Scientist: The target is a DUF35 domain-containing protein from the Asgard group.

Target sequence: MVDITNLKYYTKDYLEGIDNKIFYGAKCNKCGNVMVPAKVLCTKPGCQSADIELIELKPEGKIAAFTCIGVGTTPFVERGYSIRNPYCVAIVQLDNGEMLSGQLLGDKESKITYDENQDPLIDGKPIKVGSEVMGDYDEYMEKLEGRRHGPDERKRCRLVFRLK

Starting minibinder: GDPEEARYFRRELREFARHYRVRKTALDDNAKPLARRIAERLNPPLAGERYSDRDLRDAAAFYAIRAAYDPEAFLF

The two are predicted to dock like this:
């Protein structure tokens, strides 16, 4: 039985795309299978074609899972998130069935609150499984530690998801 | 990327959720296969052991938290 979990991925092309505000995936020209990120061989069982075309996709879909937290990872702590300023992240299922993760944002300040049932709201809108979201690109500066020459930081982008 | 956070990638899912003060998690049935793959990668089941719905929600929370800022974490 083929172990498809060991197939190579084109992570570099995907991340460079996000830095340029382009959401890349790939299409198998043999069977039409769509992959995110691109892979060297088609992941559809029985296909394994190497005829893979890089394509631009729309990062739109629905929340398949979400979690709201009060103590973030280091990058989120540096952005000011805390127990008193929480944030939510989601697994989003795209229209093509692929899944990825991103921070949930609202249309204003992206303020997380909770209703009387302890269910989360962002800018007053309920966060639910099945909520429709649209991807957006959030620019930030990455610090380049240990460098003797060149800039101390570089511009990066991350994919985020806004409630529609 | 933080080395401390990388070590949490290989720990029990419930300890991860407790550390980050996860307040609310929801998981759709269509995302449970992904959550199971995450749980198996981090904490393979013993013979006869099955993941509860809570285990799957904790795995989904782990993935969402890690992959939201580090897209390489979702490559599998």
């Amino acid at each position: 039985m083929v172990d498809i979990t060991n197939l190579k991925y084109y992570t570099k092309d995907y991340l460079e795309g996000i830095d340029n505000k382009i959401f890349y995936g790939a299409k198998c020209n043999k069977c039409g299978n769509v992959m995110v990120p691109a892979k060297v061989l088609c992941t559809k069982p029985g296909c394994q074609s190497a005829d893979i075309e890089l394509i631009e996709l729309k990062p739109e879909g629905k929340i398949a899972a979400f979690t709201c937290i009060g103590v973030g990872t280091t990058p989120f702590v540096e952005r000011g998130y805390s127990i008193r300023n929480p944030y939510c992240v989601a697994i989003v299922q795209l229209d093509n069935g692929e899944m990825l993760s991103g921070q949930l944002l609202g249309d204003k300040e992206s303020k997380i609150t909770y209703d009387e049932n302890q269910d989360p709201l962002i800018d007053g809108k309920p966060i639910k499984v099945g909520s429709e979201v649209m991807g957006d690109y959030d620019e930030y500066m990455e610090k380049l530690e240990g460098r003797r020459h060149g800039p101390d930081e570089r511009k990066r982008c991350r994919l985020v998801f806004r409630l529609k | 990327g933080d080395p401390e956070e990388a070590r949490y990638f290989r720990r029990e899912l419930r300890e991860f959720a407790r550390h980050y003060r996860v307040r609310k998690t929801a998981l759709d049935d269509n995302a449970k296969p992904l959550a199971r793959r995450i749980a198996e990668r981090l904490n393979p089941p013993l013979a006869g052991e099955r993941y509860s719905d809570r285990d799957l929600r904790d795995a989904a929370a782990f993935y969402a938290i890690r992959a939201a800022y580090d897209p390489e974490a979702f490559l599998f």

Colleague: The structures are models, so every effect on binding is a prediction rather than a measurement.

Scientist: Do the binder changes H19->R, A26->R and L34->Y disrupt association with the target?

Colleague: No, predicted association is greatly promoted, and this becomes the parent. Loop residue R26 keeps alanine's backbone hydrogen bond and packing with target F66, and adds a salt bridge to target D119. Y34, in helix 2, covers target I91 and M99 as leucine does, while position 19 still only grazes target V71. The salt bridge plausibly helps, but no change is isolated.

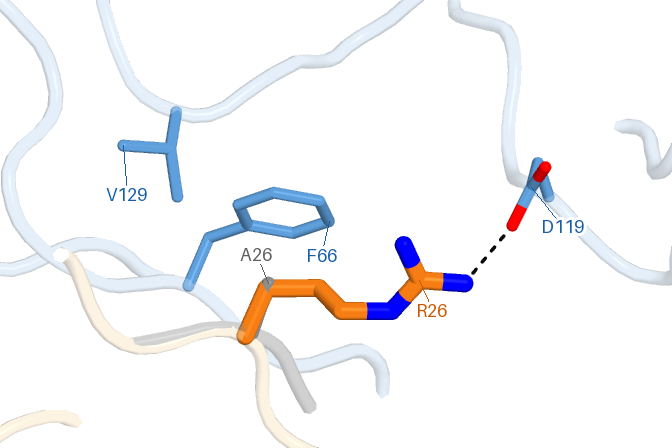
A26->R near target F66, D119 and V129, with the old side chain gray, the new one orange and target residues blue. Each close-up shows one of several predicted models, with close polar atoms joined by dashes; the text goes by what most predictions agree on, which may be fewer bonds.

Scientist: Is the variant with R23->V, A31->Q and A64->D a poorer binder than the parent?

Colleague: Yes, a far poorer one in the prediction, with no reliable placement on the target. In the parent, loop residue R23 hydrogen-bonds to target Q118, and A64 in helix 3 sits close enough for its backbone to bond to target S101. Burying an aspartate there could be costly, though any of the changes may contribute.

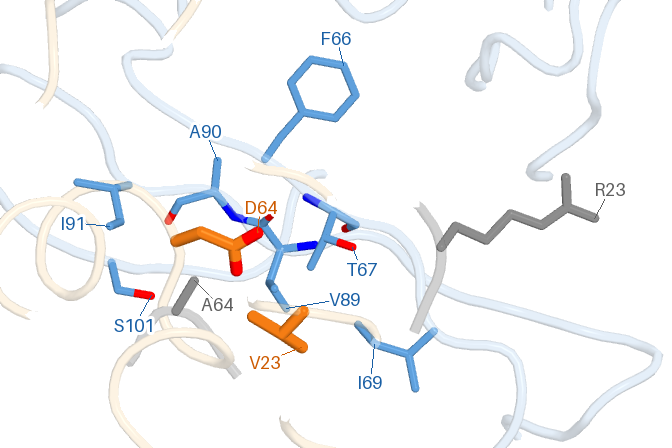
R23->V and A64->D laid onto the parent's pose, near target F66, T67, V89, I91 and S101.

Scientist: Does it bind worse after R19->K, R26->D and Y69->F?

Colleague: Yes, it is predicted to bind far worse, and its position is uncertain. Aspartate at 26 would replace the salt bridge with a like charge facing target D119. That repulsion is a reasonable suspect, but the other changes cannot be cleared.

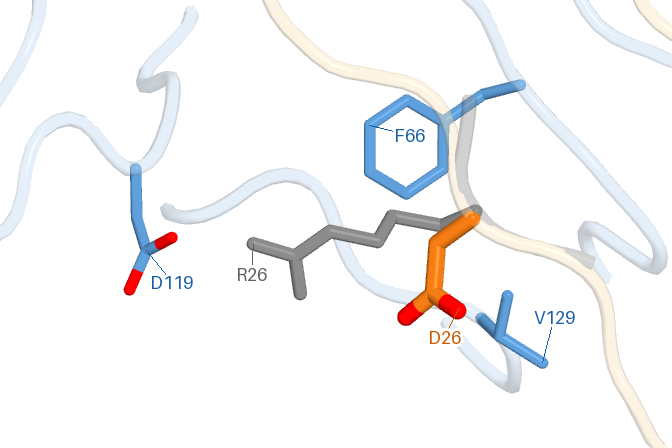
R26->D near target F66, D119 and V129.

Scientist: Does Y69->E alone disrupt association?

Colleague: No, modelled association is promoted, and the change is kept. Tyrosine at this end of helix 3 lies against target T73, P75 and F76. Glutamate retains those contacts and adds a hydrogen bond to T73, suggesting that this spot rewards a well-placed acceptor. Binder K24 also gains contacts around target Q118.

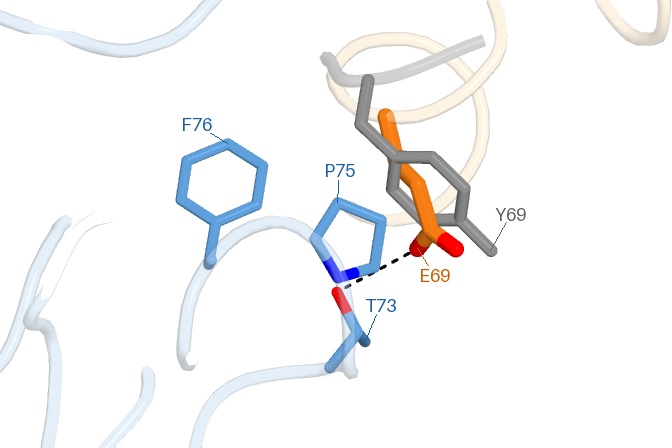
Y69->E near target T73, P75 and F76.

Scientist: Is the E72->T variant a poorer binder?

Colleague: No, it is predicted to be equivalent, and the parent stays. Glutamate in the binder's tail rests against target T11 and L15, which the shorter threonine hardly reaches. Those contacts seem to matter little.

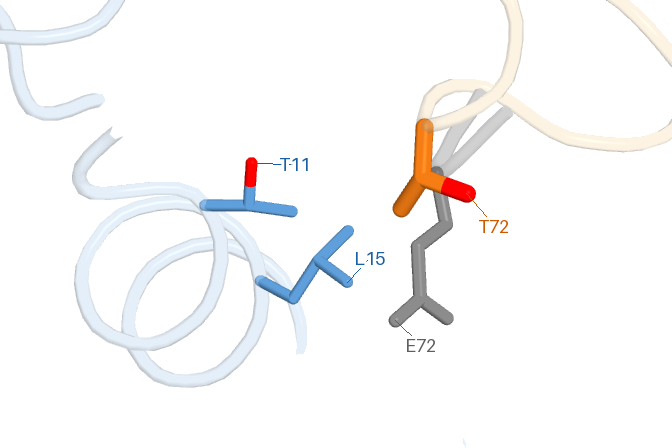
E72->T near target T11 and L15.

Scientist: Is binding worse after R23->V by itself?

Colleague: Yes, predicted binding is worse. Valine keeps the backbone pairing with target C68 and the contact with Y114, but loses the hydrogen bonds to target Q118 and T67. Arginine's reach and polar tip probably matter here. The drop is smaller than in the earlier triple, so the companion changes there likely added harm.

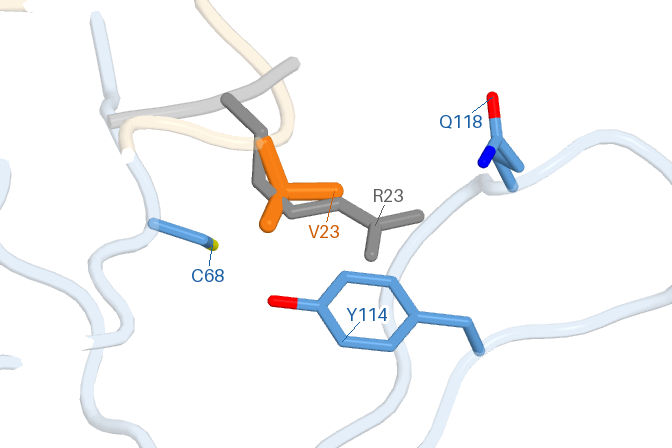
R23->V near target C68, Y114 and Q118.

Scientist: Does A68->L disrupt association?

Colleague: Yes, association is disrupted in the model. Alanine in helix 3 fits against target V89 and G102, and leucine reaches F76 and Q103 as well. Meanwhile, binder Y20 loses its packing with target V71, and K24 its hydrogen bond to target Q118. Leucine's branched shape may shift the binder, offsetting the added contact.

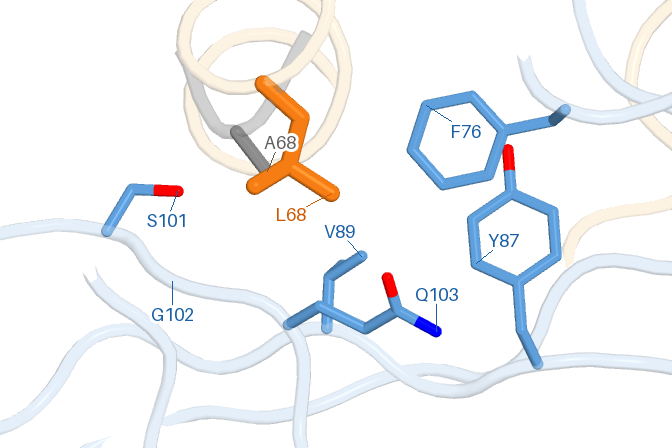
A68->L near target F76, Y87, V89, S101, G102 and Q103.

Scientist: Is the Y34->E variant a poorer binder than the parent?

Colleague: Yes, it is expected to be poorer. Tyrosine spans target I91 and M99, whereas glutamate holds only M99. This greasy patch probably prefers a large nonpolar surface to a charge.

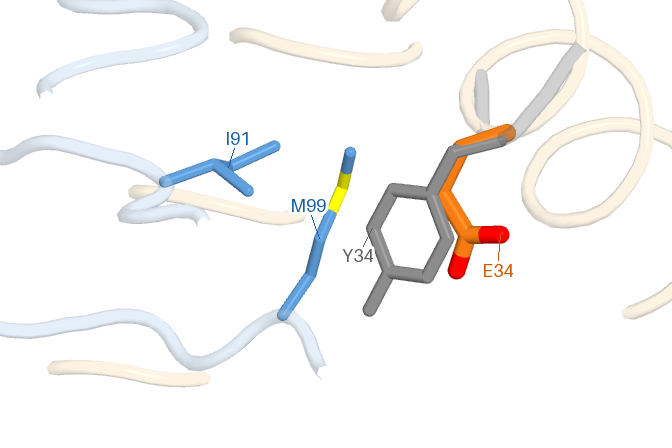
Y34->E near target I91 and M99.

Scientist: Does it bind worse after A61->N?

Colleague: Yes, far worse by prediction. Alanine in helix 3 nestles against target T67. Asparagine adds a hydrogen bond to that threonine, but binder R23 loses its backbone bond to it and binder T25 its packing. The larger side chain seems to crowd a spot where helix and loop meet.

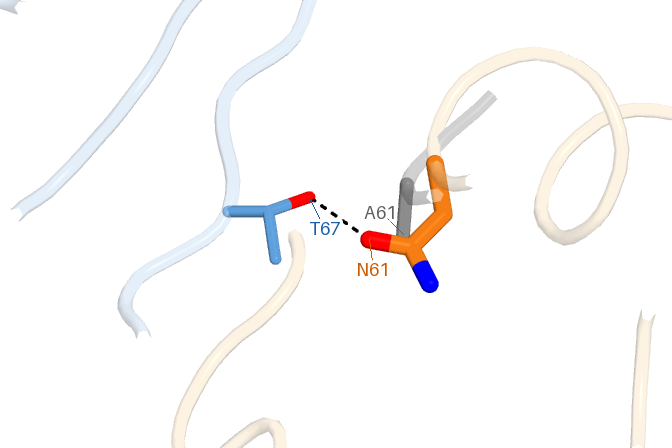
A61->N near target T67.

Scientist: Does R19->E disrupt association?

Colleague: No, computed association is essentially unaffected, so R19 stays. Either side chain in helix 1 just brushes target V71. Tolerance of a charge reversal suggests that position 19 contributed little to the first trial's gain.

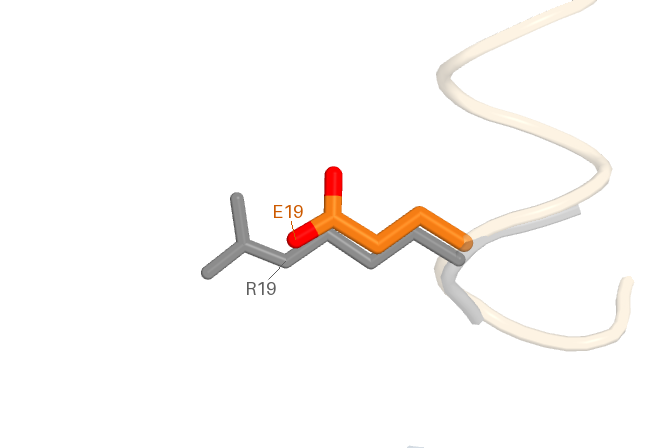
R19->E, with no target residue close enough to be drawn.

Scientist: Is the variant with R21->Y, E72->K and F76->H a poorer binder?

Colleague: Yes, it is predicted to be much poorer. Y21 keeps the backbone bond to target G70 and adds contact with I83. K72 loses target T11, and the binder's last residue remains marginal, near target K39. Binder K24 also lets go of target Q118 and P120. These shifts don't clearly explain so large a drop.

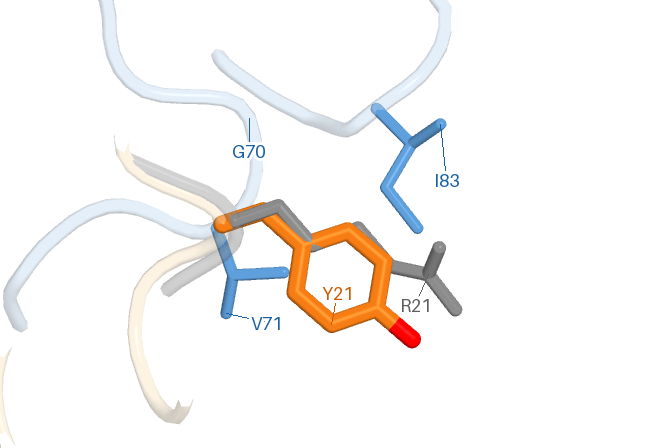
R21->Y near target G70, V71 and I83.

Scientist: Is binding worse after D28->L, I65->V and L75->F?

Colleague: Yes, modelled binding is far worse. L28 retains the backbone bond to target A64, and F75 meets target T11, Y14 and P37 as leucine does. In helix 3, the shorter V65 keeps target I69 but loses T67. A gap there might hurt, though the changes can't be separated.

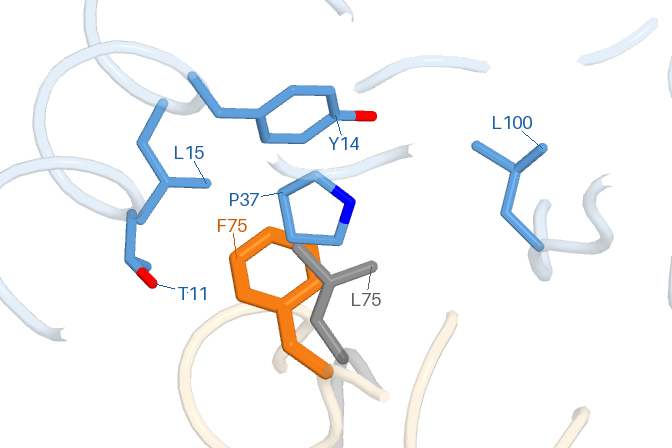
L75->F near target T11, Y14, L15, P37 and L100.

Scientist: Do R21->L, Y34->D and I38->A disrupt association?

Colleague: Yes, predicted association is severely disrupted, and no dependable complex emerges. Aspartate at 34 would put a charge by target I91 and M99, where glutamate already fares poorly. I38 scarcely meets the target, but shrinking it could loosen the binder's own core. Individual effects remain unknown.

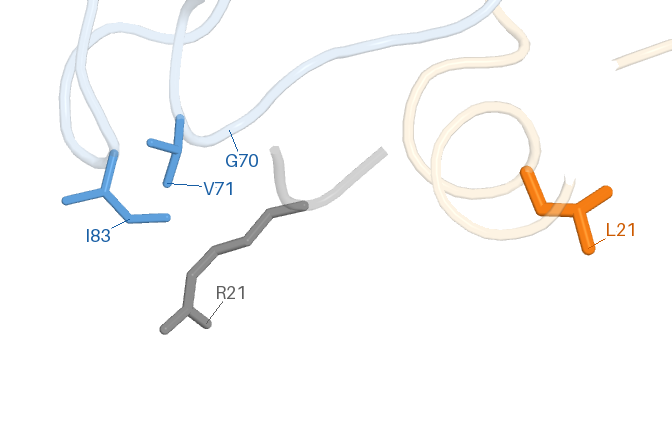
R21->L laid onto the parent's pose, near target G70, V71 and I83.

Scientist: Is the variant with R26->M, A67->V and E69->G a poorer binder?

Colleague: Yes, it is computed to be far poorer. Methionine keeps target F66 but cannot form the salt bridge to D119. Glycine gives up the hydrogen bond to target T73 and most contact with P75 and F76, and may weaken helix 3. V67 presses closer to target S101. Each could share in the loss.

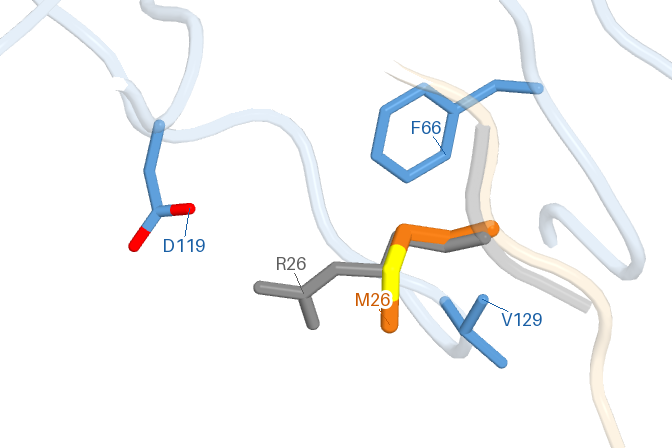
R26->M near target F66, D119 and V129.

Scientist: Does it bind worse after R21->G, A64->L and A68->Q?

Colleague: No, it is predicted to bind about the same, and the parent is retained. G21 keeps the backbone bond to target G70 but loses its packing. L64 trades the bond to target S101 for broader contact with F66, T67, V89, A90 and I91, while Q68 hydrogen-bonds to S101. Gains and losses may cancel. Positions 64 and 68 can take larger residues, at least in this combination.

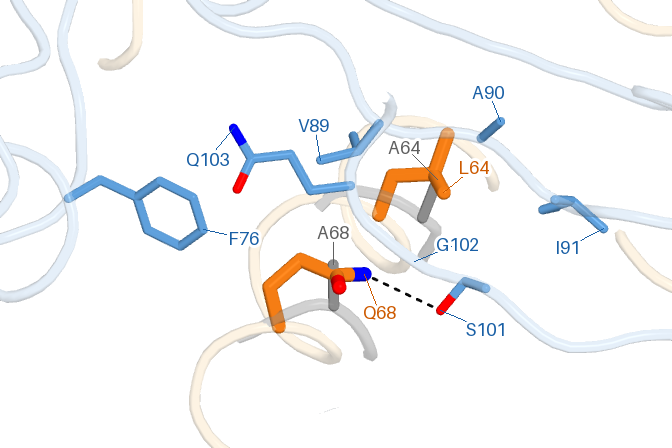
A64->L and A68->Q near target F76, V89, A90, I91, S101, G102 and Q103.

Scientist: Does A59->I disrupt association?

Colleague: No, association is predicted to improve, and this becomes the parent. Neither residue at this helix 3 position makes lasting contact with the target, so the interface doesn't explain the gain. Isoleucine might firm up the binder's own fold.

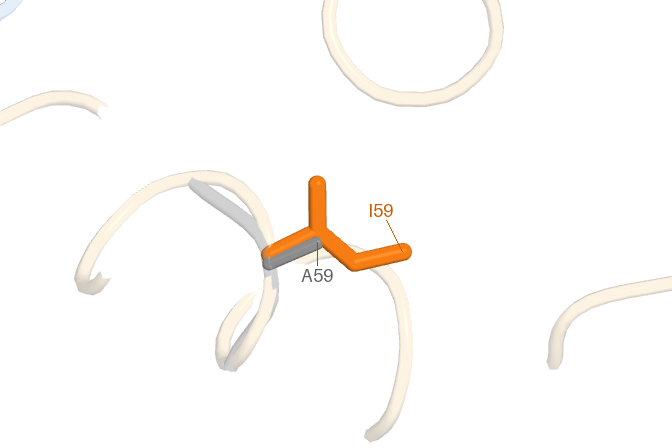
A59->I, with no target residue close enough to be drawn.

Scientist: Is the L75->I variant a poorer binder?

Colleague: No, it is modelled as equivalent, so leucine stays. Isoleucine in the tail loses target T11 but still lies against Y14 and P37. Either aliphatic shape appears adequate for that patch.

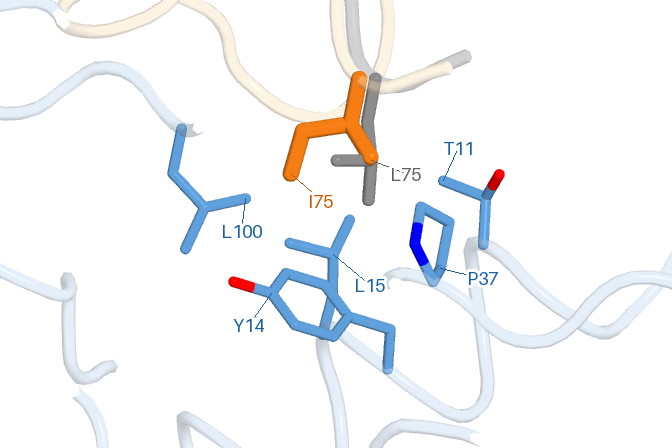
L75->I near target T11, Y14, L15, P37 and L100.

Scientist: Is binding worse after R23->H, A60->G and Y63->H?

Colleague: Yes, it is expected to be far worse. H23 loses the hydrogen bonds to target T67, C68 and Q118. In helix 3, H63 loses tyrosine's contact with target I91, G60 has no steady contact, and neighboring A64 slips from target I91 and S101. Loop and helix both seem to loosen, with no single culprit established.

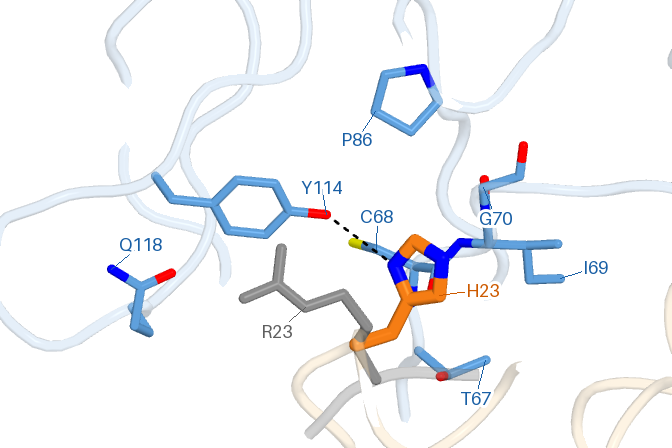
R23->H near target T67, C68, I69, G70, Y114 and Q118.

Scientist: Does R21->G alone disrupt association?

Colleague: No, predicted association is about unchanged, and the parent stays. Arginine lies along target G70 and V71, with a backbone bond to G70, whereas glycine only skims that stretch. Position 21 seems dispensable, perhaps because its neighbors hold the loop.

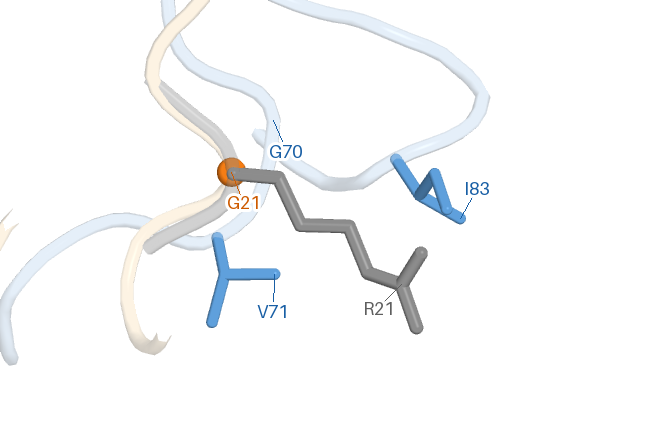
R21->G near target G70, V71 and I83.

Scientist: Which design is best overall?

Colleague: The one carrying H19->R, A26->R, L34->Y, A59->I and Y69->E. It has a confidently modelled interface and is predicted to bind far better than the start.

Final sequence: GDPEEARYFRRELREFARRYRVRKTRLDDNAKPYARRIAERLNPPLAGERYSDRDLRDIAAFYAIRAAEDPEAFLF

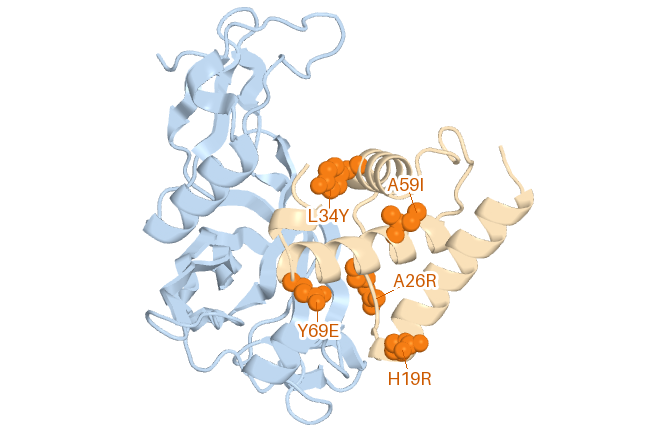
The whole final complex, with the target pale blue, the binder pale orange and side chains that differ from the start as orange spheres.

Scientist: What does this target want from a binder?

Colleague: The predictions favor an extended stretch, binder residues 20 to 28, pairing its backbone with the target from A64 to V71. Along it, they favor a long hydrogen-bond donor at 23 for target Q118, and probably a positive charge at 26 for target D119. In helix 2, position 34 suits a large, mostly nonpolar residue over target I91 and M99.

Helix 3 supplies the other main contacts: a small residue at 61 beside target T67, hydrophobic Y63 and I65 against target I91 and I69 respectively, alanines at 64 and 68, and glutamate at 69 for target T73. Isoleucine at 59 is favored without meeting the target. Positions 19, 21, 72 and 75 each tolerate a substitution made alone.

The predictions argue against shortening R23, crowding position 61, putting leucine alone at 68 and placing an acid at 34. Acids at 26 and 64 are also suspect, though seen only in combinations. An added contact is no help if it unsettles the contacts around it.